# Reviewing a minibinder interface on DNA-binding protein HU

The site on DNA-binding protein HU from Bacillota posed a problem of mixed chemistry. Aliphatic side chains and threonines ran along a helical face, with charged groups, mostly acidic, close beside them. A binder had to cover the nonpolar surface while leaving those charges either paired or in water.

The target sequence was: MNKKELVEIVSVKHDLTKKEADILVDTVFDTMIETMMNGEKVLISGFGTFKVNERKARKGVSPKTKEAILIPESRTITFKPSNKLKDAMN

The 70-residue minibinder started as: SEELRRAIMRVLKAVIAALFDPEELSEEEFEEAIREARRIARRDPGFREKARVYVKVLSRALEAKRRAEQ

The two are predicted to dock like this:
């Protein structure tokens, strides 16, 4: 399922035009993205939790050059499914 | 402005609640979100189409909440 298909389903289920449904789908994902960019988790009851994990900058060694390098700080996103979603898989 | 950005975020959070967890907000909170969306649309014409859709969704949630409490 892609975004276009999701928009069509939302349009039918909520009695919305495709343009209106597209705005709402974009709103959901853009809000989630902005929240996570600010370092905040996104909890969606019945679905799961998106959590931002930070790894601080550290010193390392280049595997190619064997010289000291700075490994920059990074952030990752992890998803933990809700119990409801996990139960639905089984 | 930062004030406008915060106002927009409050509206977006209410729209998401209306879609997924309407019990999270009171009738008054939904009413305020509707007023805020309209206020932003008056200041920012680029928000007008989004505001119409947001108000539609928020109004549906508010009406459903009022009927459930009768």
């Amino acid at each position: 399922m892609n975004k276009k298909e999701l928009v069509e389903i939302v349009s039918v289920k909520h009695d919305l035009t495709k343009k209106e449904a597209d705005i709402l789908v974009d709103t959901v994902f853009d809000t989630m993205i902005e929240t996570m960019m600010n370092g905040e988790k996104v909890l969606i009851s019945g679905f799961g939790t998106f959590k931002v994990n930070e790894r601080k900058a550290r010193k390392g060694v280049s595997p190619k050059t064997k010289e000291a390098i700075l490994i920059p700080e990074s952030r990752t996103i992890t998803f933990k499914p809700s119990n409801k979603l996990k139960d639905a898989m089984n | 402005s930062e004030e406008l950005r915060r106002a927009i975020m409050r509206v977006l959070k209410a729209v998401i609640a209306a879609l997924f967890d309407p019990e999270e907000l009171s009738e008054e909170e939904f009413e305020e979100a509707i007023r805020e969306a309209r206020r932003i649309a008056r200041r920012d014409p680029g928000f007008r189409e989004k505001a119409r859709v947001y108000v539609k969704v928020l109004s549906r949630a508010l009406e459903a909440k009022r009927r459930a409490e009768q």

All structures and binding outcomes here were predictions, with no experimental measurement behind them.

At the start, binder helix 1 laid Met9, Leu12, Ile16 and Phe20 against target Glu34, Thr27, Thr31 and Val28, respectively. Helix 3 covered target Ile23 and Leu24 and formed salt bridges with target Lys19 and Glu20. A script chose the mutations for each trial and applied them to the running best; they were carried forward only where stated. Below, target residues are labelled as such, and all others belong to the binder.

## The threonines and the aliphatic patch

Trial 1 introduced Leu12Met/Ile16Val/Arg39Glu. Leu12 had rested on target Thr27 and Ile16 on target Thr31, while Arg39, in helix 2, had no lasting partner on the target. The result was a predicted gain and became the running best. Met12 spread across target Thr27, Asp30 and Thr31, and Val16 met target Val28 as well as Thr31. The flexible methionine probably followed this surface better than leucine, although its share could not be separated.

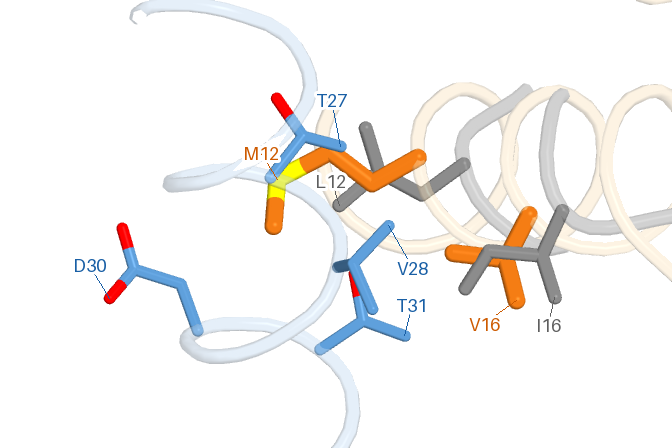
Leu12Met and Ile16Val, with old side chains in gray, new ones in orange, and target Thr27, Val28, Asp30 and Thr31 in blue. In every panel, a dashed line is a polar contact in that particular model; only those that persist from model to model count as bonds in the text.

Trial 2, Leu4Glu/Met12Leu/Glu29Asp, replaced the methionine spanning those threonines and two residues outside the interface. This design was a poorer predicted binder. Leu12 reached only target Thr27, suggesting that the wider coverage had mattered, though the other mutations might have affected the binder's own helices.

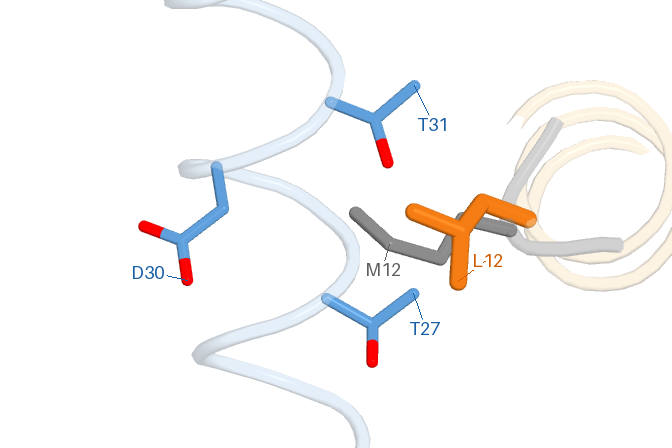
Met12Leu beside target Thr27, Asp30 and Thr31.

In trial 3, Phe20Tyr/Glu49Phe/Val53Met altered both contacting helices. Phe20 had touched target Val28, Glu49 had paired with target Lys19 and leaned on target Ile23, and Val53 had sat among target Glu20, Ile23 and Leu24. A large predicted loss followed. Tyr20 met target Ile44 and hydrogen-bonded to the backbone of target Ser45. Phe49 kept its neighbours but could form no salt bridge, and Met53 lost target Ile23. Arg52 also parted from target Glu20, so a disturbed fit along helix 3 plausibly outweighed the new hydrogen bond.

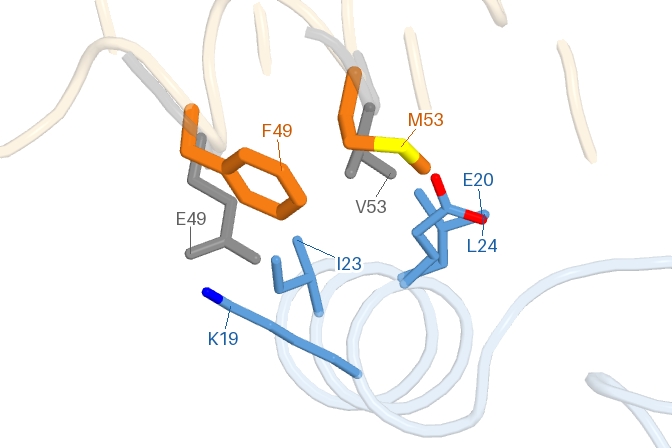
Val53Met and Glu49Phe with target Lys19, Glu20, Ile23 and Leu24.

Trial 4 tested Leu19Val/Lys50Arg, at positions that had only grazed target Val28 and Ile23, respectively. The pair was predicted to be harmless but offered no advantage, and the running best stood. Val19 reached target Leu24, while Arg50 stayed marginal. Val53 and Tyr54 lost that same leucine and Glu49 lost its salt bridge, so the contacts changed more than the outcome would suggest.

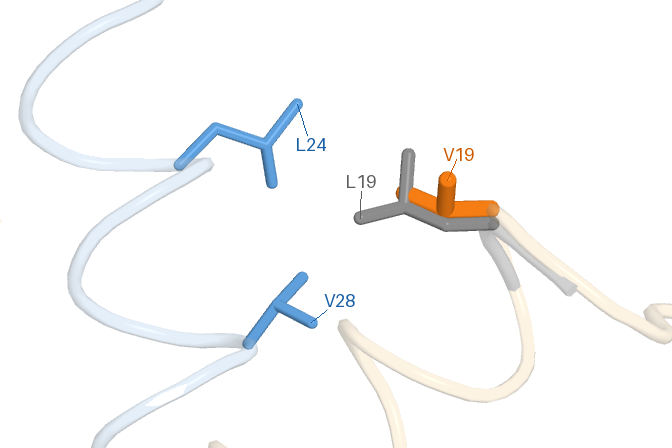
Leu19Val near target Leu24 and Val28.

## The centre of the site and its polar ends

Trial 5 combined Met12Glu/Tyr54Ala/Lys56Ser. Met12 had covered target Thr27, Asp30 and Thr31. Tyr54 had lain against target Leu24 and hydrogen-bonded to target Thr27, and Lys56 had touched target Leu16 while pairing with target Glu20. The mutations were predicted to diminish binding greatly. Neither Ala54 nor Ser56 held a contact, and Glu12 brought its negative charge close to target Glu34. Lost packing and repulsion were both likely costs, which a new salt bridge from Lys13 to target Glu40 did not offset.

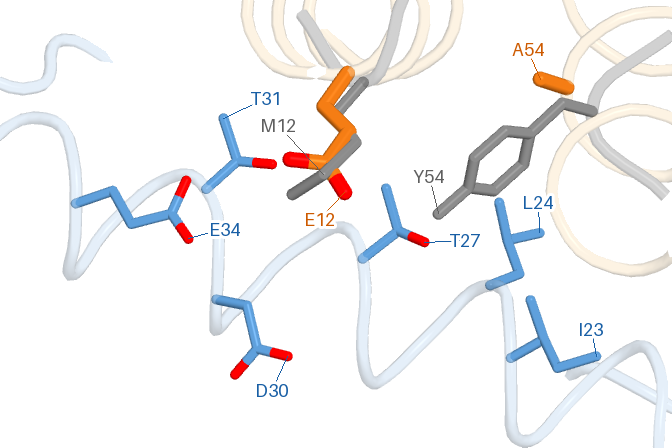
Met12Glu and Tyr54Ala with target Leu24, Thr27, Thr31 and Glu34.

Trial 6 applied Lys50Met/Val57Tyr/Arg60Leu along helix 3. Lys50 had brushed target Ile23, Val57 had rested on target Leu24, and Arg60 had hydrogen-bonded to the backbone of target His14. The variant was inferior by the score. Met50 settled against target Ile23 and Tyr57 retained target Leu24, but Leu60 engaged nothing, and Arg52 lost its salt bridge. A leucine side chain cannot donate a hydrogen bond, so this end of the helix may have lost a tether.

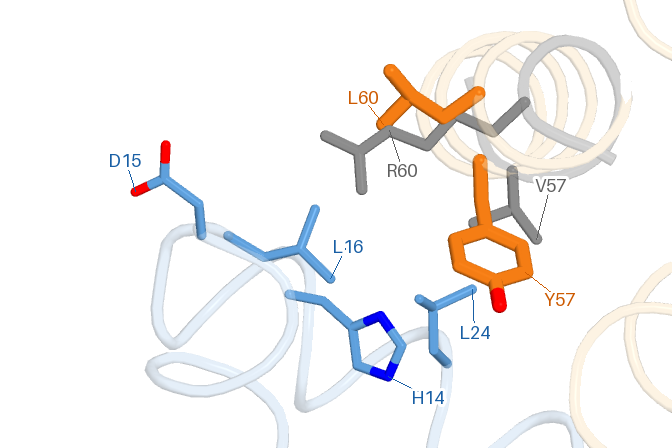
Val57Tyr and Arg60Leu near target His14, Asp15, Leu16 and Leu24.

Trial 7 brought Arg5Tyr/Met12Arg/Ala61Tyr. In the running best, Arg5 had formed a salt bridge with target Glu34, Met12 had spanned the threonine patch, and Ala61 had no regular partner. The combination was predicted to boost binding and became the running best. Tyr5 hydrogen-bonded to target Glu34, Arg12 touched only target Thr27, and Tyr61 stayed unengaged. Lys56 added packing against target Glu20, while Tyr54 lost target Leu24. Since coverage at position 12 shrank, the benefit may have come from one of the new tyrosines.

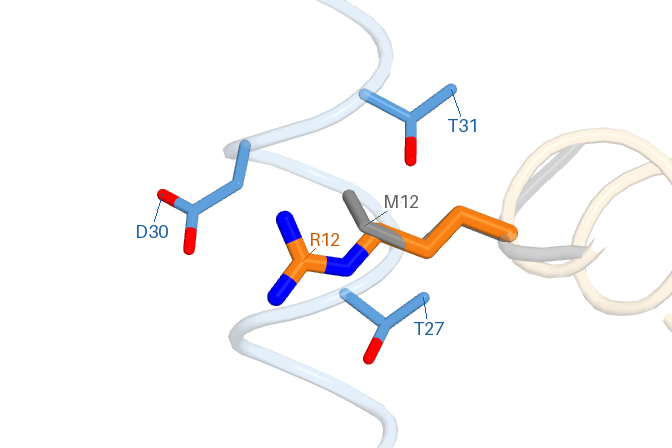
Met12Arg against target Thr27, Asp30 and Thr31.

In trial 8, Lys50Phe/Arg52Pro replaced a lysine at the edge of target Ile23 and an arginine paired with target Glu20. The design was about level by the score and was not kept. Phe50 made fuller contact with target Ile23, Tyr54 regained target Leu24, and Pro52 had no partner. Added packing may have balanced the missing salt bridge, although the contacts did not explain why a helical proline was tolerated.

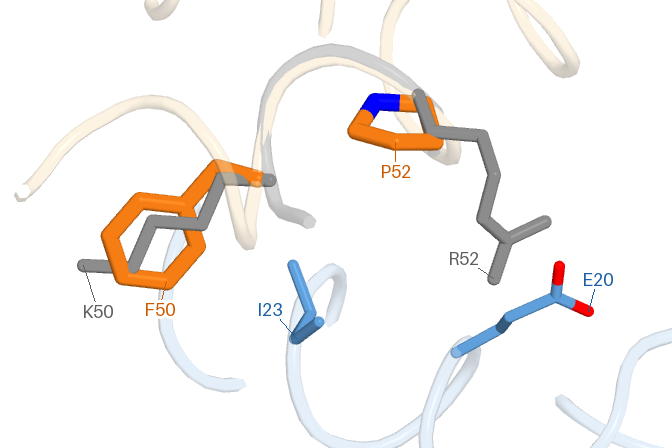
Lys50Phe and Arg52Pro beside target Glu20 and Ile23.

Trial 9, Tyr5Gln/Arg12Phe, changed the residues that had met target Glu34 and Thr27. It gave a predicted loss. Phe12 covered target Thr27 and Thr31, but Gln5 did not keep the hydrogen bond to target Glu34. A loss despite wider contact at position 12 pointed toward a useful role for Tyr5, without excluding a poor fit of the rigid phenyl ring.

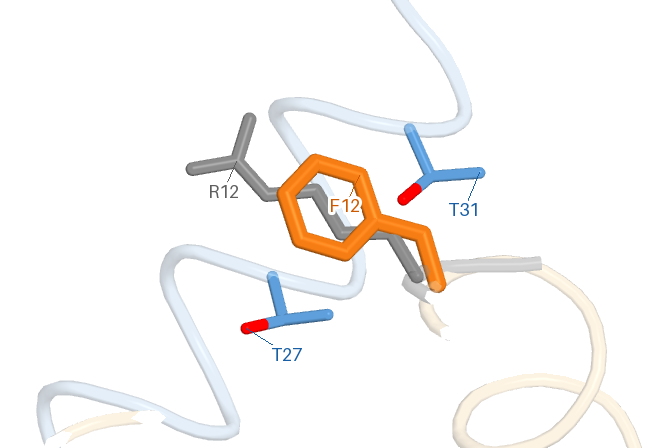
Arg12Phe with target Thr27 and Thr31.

Trial 10 made Arg52Tyr/Tyr54Glu, where Arg52 had paired with target Glu20 and Tyr54 had both covered and hydrogen-bonded to target Thr27. This was a far poorer predicted binder. Tyr52 found no stable partner, Glu54 scarcely reached the threonine, and Val53 lost target Leu24. New contacts elsewhere, including Tyr61 with target His14, did not compensate. Because trial 8 had tolerated removal of Arg52, the likelier cause was exchanging an aromatic ring for a carboxylate beside nonpolar surface.

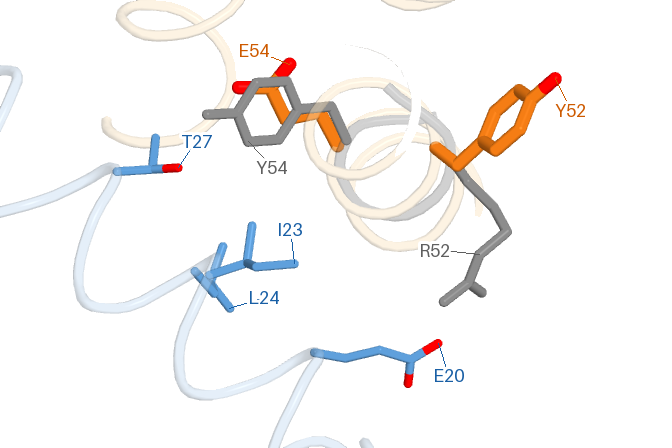
Tyr54Glu and Arg52Tyr with target Glu20, Ile23, Leu24 and Thr27.

Trial 11 introduced Lys13Gln/Val16Asn/Arg60His. Lys13 had skimmed target Thr31, Thr35 and Glu40, Val16 had sat against target Val28 and Thr31, and Arg60 had bonded to the backbone of target His14. The set was predicted to be very harmful. The binder could no longer be placed reliably, so no new contacts could be read. A polar amide in valine's place and a shorter reach at position 60 were both possible causes.

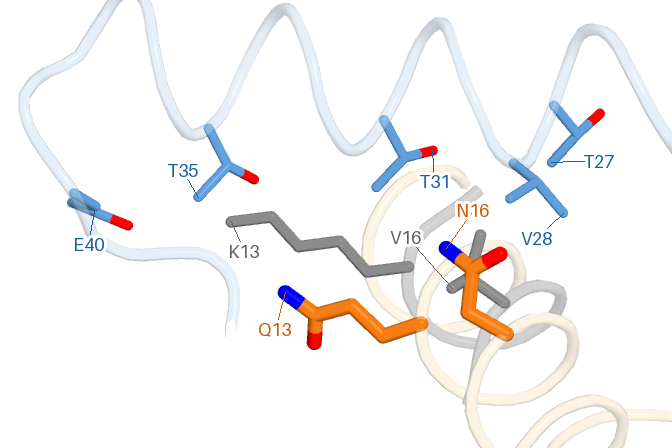
Val16Asn and Lys13Gln with target Val28, Thr31, Thr35 and Glu40.

## Around target Glu20, and the binder's loop

Trial 12 paired Asp21Val/Lys56Arg. Asp21 lay in a loop without a regular target contact, while Lys56 had lain along target Leu16 and Glu20, forming a salt bridge with the latter. The design was far inferior by the score. Arg56 kept the salt bridge but lost the packing, and Arg52 separated from target Glu20. The broad guanidinium group may have fitted less well than lysine, and valine may also have strained the loop.

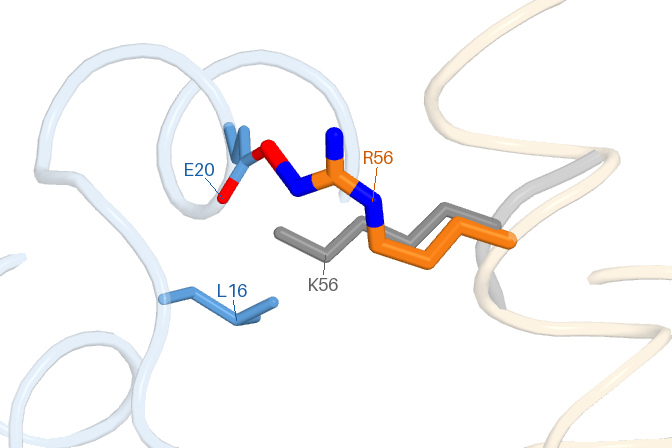
Lys56Arg beside target Leu16 and Glu20.

Trial 13, Asp21Glu/Glu39Asp/Ala41Gly, involved the loop and helix 2, at positions with no persistent target contact. Predicted binding was essentially unchanged, and the mutations were not carried forward. Glu21 just brushed target Ser45 and the other two remained outside the interface, which probably accounted for the lack of effect.

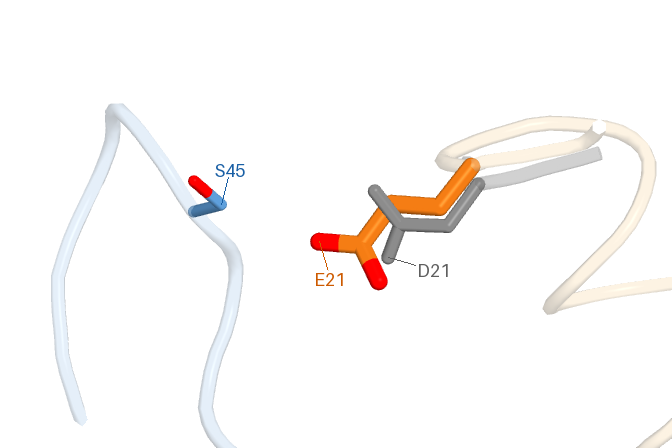
Asp21Glu near target Ser45.

Trial 14 tested Met9Phe/Phe47Ala/Val53Ile. Met9 had touched target Glu34, Phe47 had no consistent target partner, and Val53 had nestled among target Glu20, Ile23 and Leu24. The predicted loss was large. Phe9 and Ile53 kept the same neighbours, but both the Arg52 salt bridge and the Lys56 packing at target Glu20 disappeared. Isoleucine's extra bulk might have shifted helix 3, or removing Phe47 might have weakened the binder's fold.

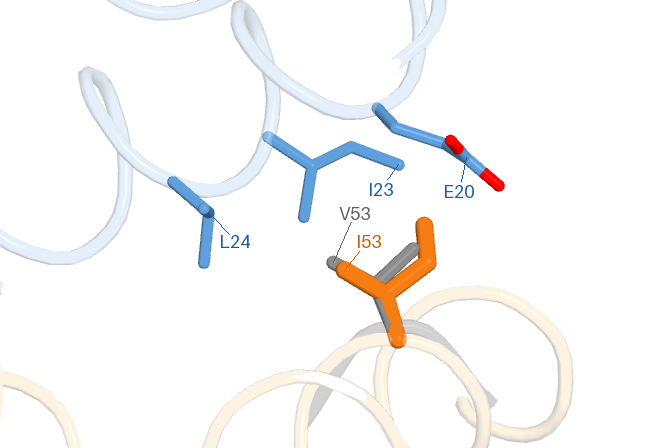
Val53Ile among target Glu20, Ile23 and Leu24.

In trial 15, Tyr5Arg/Val15Ser/Val53Ile changed that valine again, along with Tyr5, the hydrogen-bond partner of target Glu34, and Val15, which had lightly touched target Leu24 and Thr27. These mutations were predicted to diminish binding sharply. No dependable arrangement of the complex emerged. The recurrence of Ile53 cast suspicion on it, but losing the tyrosine or placing serine in helix 1 could also have been responsible.

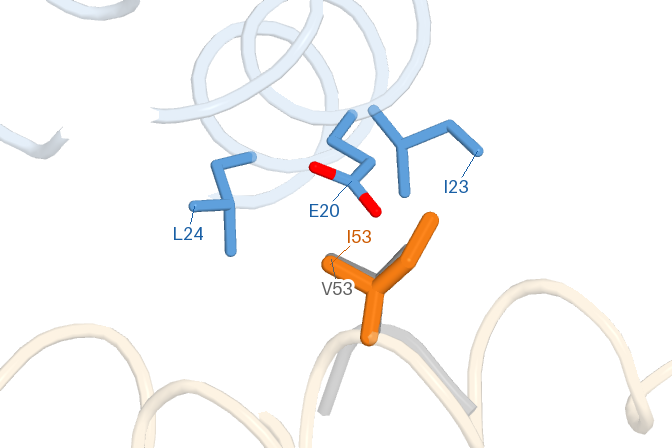
Val53Ile shown with target Glu20, Ile23 and Leu24.

Trial 16 combined Glu2Arg/Ile8Ala/Lys56Arg. Of the old residues, only Lys56 had held contacts, with target Leu16 and Glu20. The result was a poorer predicted binder. Arg56 retained the salt bridge and added a hydrogen bond to the backbone of target Asp15, yet again lacked the packing. Together with trial 12, this suggested that lysine's hydrocarbon stem contributed alongside its charge, although neither trial isolated it.

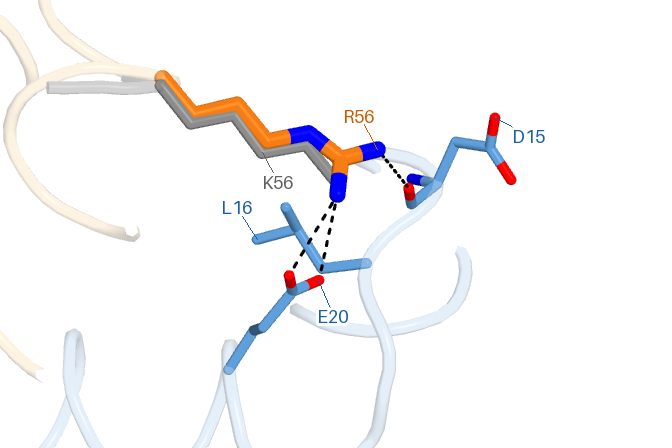
Lys56Arg with target Asp15, Leu16 and Glu20.

## From target Leu24 to Glu34

Trial 17 made Tyr5Arg/Val53Ala, replacing the tyrosine bonded to target Glu34 and the valine among target Glu20, Ile23 and Leu24. The pair was predicted to be strongly harmful. Ala53 fell short of target Leu24, and Arg5 did not recover its earlier salt bridge, although Arg12 paired with target Glu34. Met9 and Arg52 also lost their contacts. Alanine was probably too small for this spot, with the change at position 5 possibly adding to the cost.

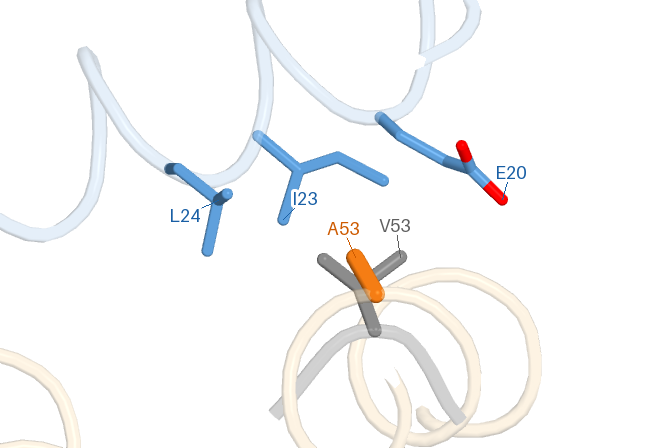
Val53Ala beside target Glu20, Ile23 and Leu24.

Trial 18 applied Arg12Met/Glu28Arg. Arg12 had touched only target Thr27, and Glu28, in helix 2, had stood outside the interface. The design was superior by the score and became the running best. Met12 again covered target Thr27, Asp30 and Thr31, and Tyr54 regained target Leu24. This agreed with the preference for methionine inferred from trials 1 and 2. Arg28 made no lasting contact, but an indirect effect of its charge remained possible.

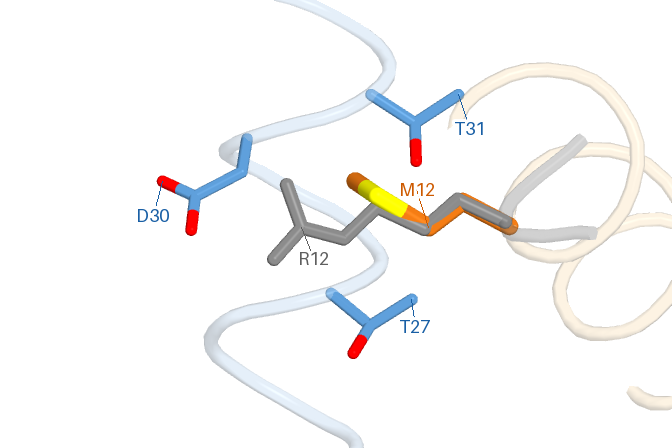
Arg12Met with target Thr27, Asp30 and Thr31.

Trial 19 tested Lys50Asp/Tyr54Glu. Lys50 had grazed target Ile23, while Tyr54 had covered target Leu24 and Thr27 and hydrogen-bonded to the threonine. A large predicted loss resulted. Asp50 met target Ile23, but Glu54 kept only a faint contact with target Thr27, and Val53 lost target Leu24. The resemblance to trial 10 suggested that the tyrosine both covered the centre of the site and supported its neighbour's fit.

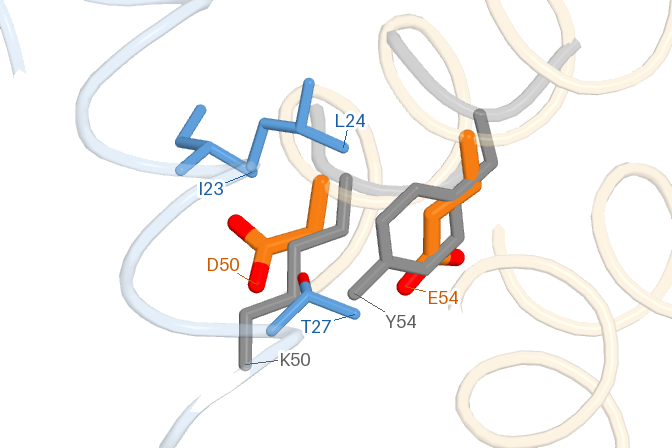
Tyr54Glu and Lys50Asp near target Ile23, Leu24 and Thr27.

## The whole interface

The overall best design came from trial 18 and carried Arg5Tyr/Leu12Met/Ile16Val/Glu28Arg/Arg39Glu/Ala61Tyr. It was a far better predicted binder than the start, with a confidently modelled interface.

Its sequence was: SEELYRAIMRVMKAVVAALFDPEELSEREFEEAIREAREIARRDPGFREKARVYVKVLSRYLEAKRRAEQ

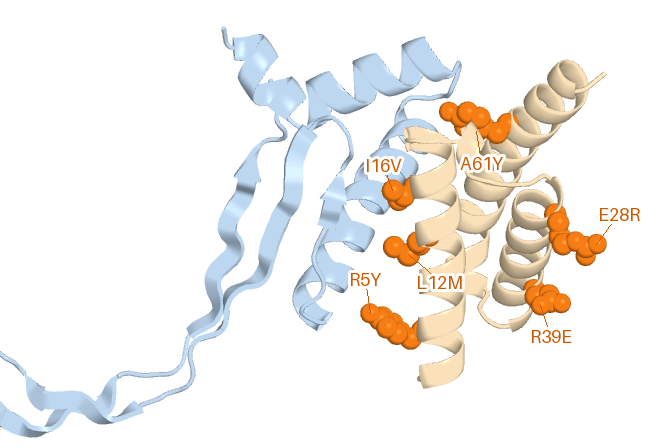
The final complex, with the target in pale blue, the binder in pale orange, and side chains that differ from the start as orange spheres.

Every trial changed several residues, so preferences at single positions remained inferences. On helix 1, the predictions favored a flexible nonpolar side chain, Met12, across target Thr27, Asp30 and Thr31, with compact Val16 beside it. Tyr5 supplied a hydrogen bond to target Glu34, while Met9 lay against that glutamate and Phe20 met target Ile44.

On helix 3, they favored Val53 and aromatic Tyr54 over target Ile23, Leu24 and Thr27, with Val57 extending the nonpolar cover. Charged residues bordered this centre: Glu49 paired with target Lys19, Lys56 offered both packing and charge to target Glu20, and Arg60 reached the backbone of target His14 and Asp15. Positions 50 and 52 appeared more tolerant.

The predictions disfavored designs with acidic residues at 12 or 54, a polar residue at 16, larger or smaller replacements for Val53, arginine or serine at 56, or shorter side chains at 60. Overall, they favored closely sized, largely nonpolar side chains over the middle of the target helix, with complementary charges and hydrogen-bond donors at its edges.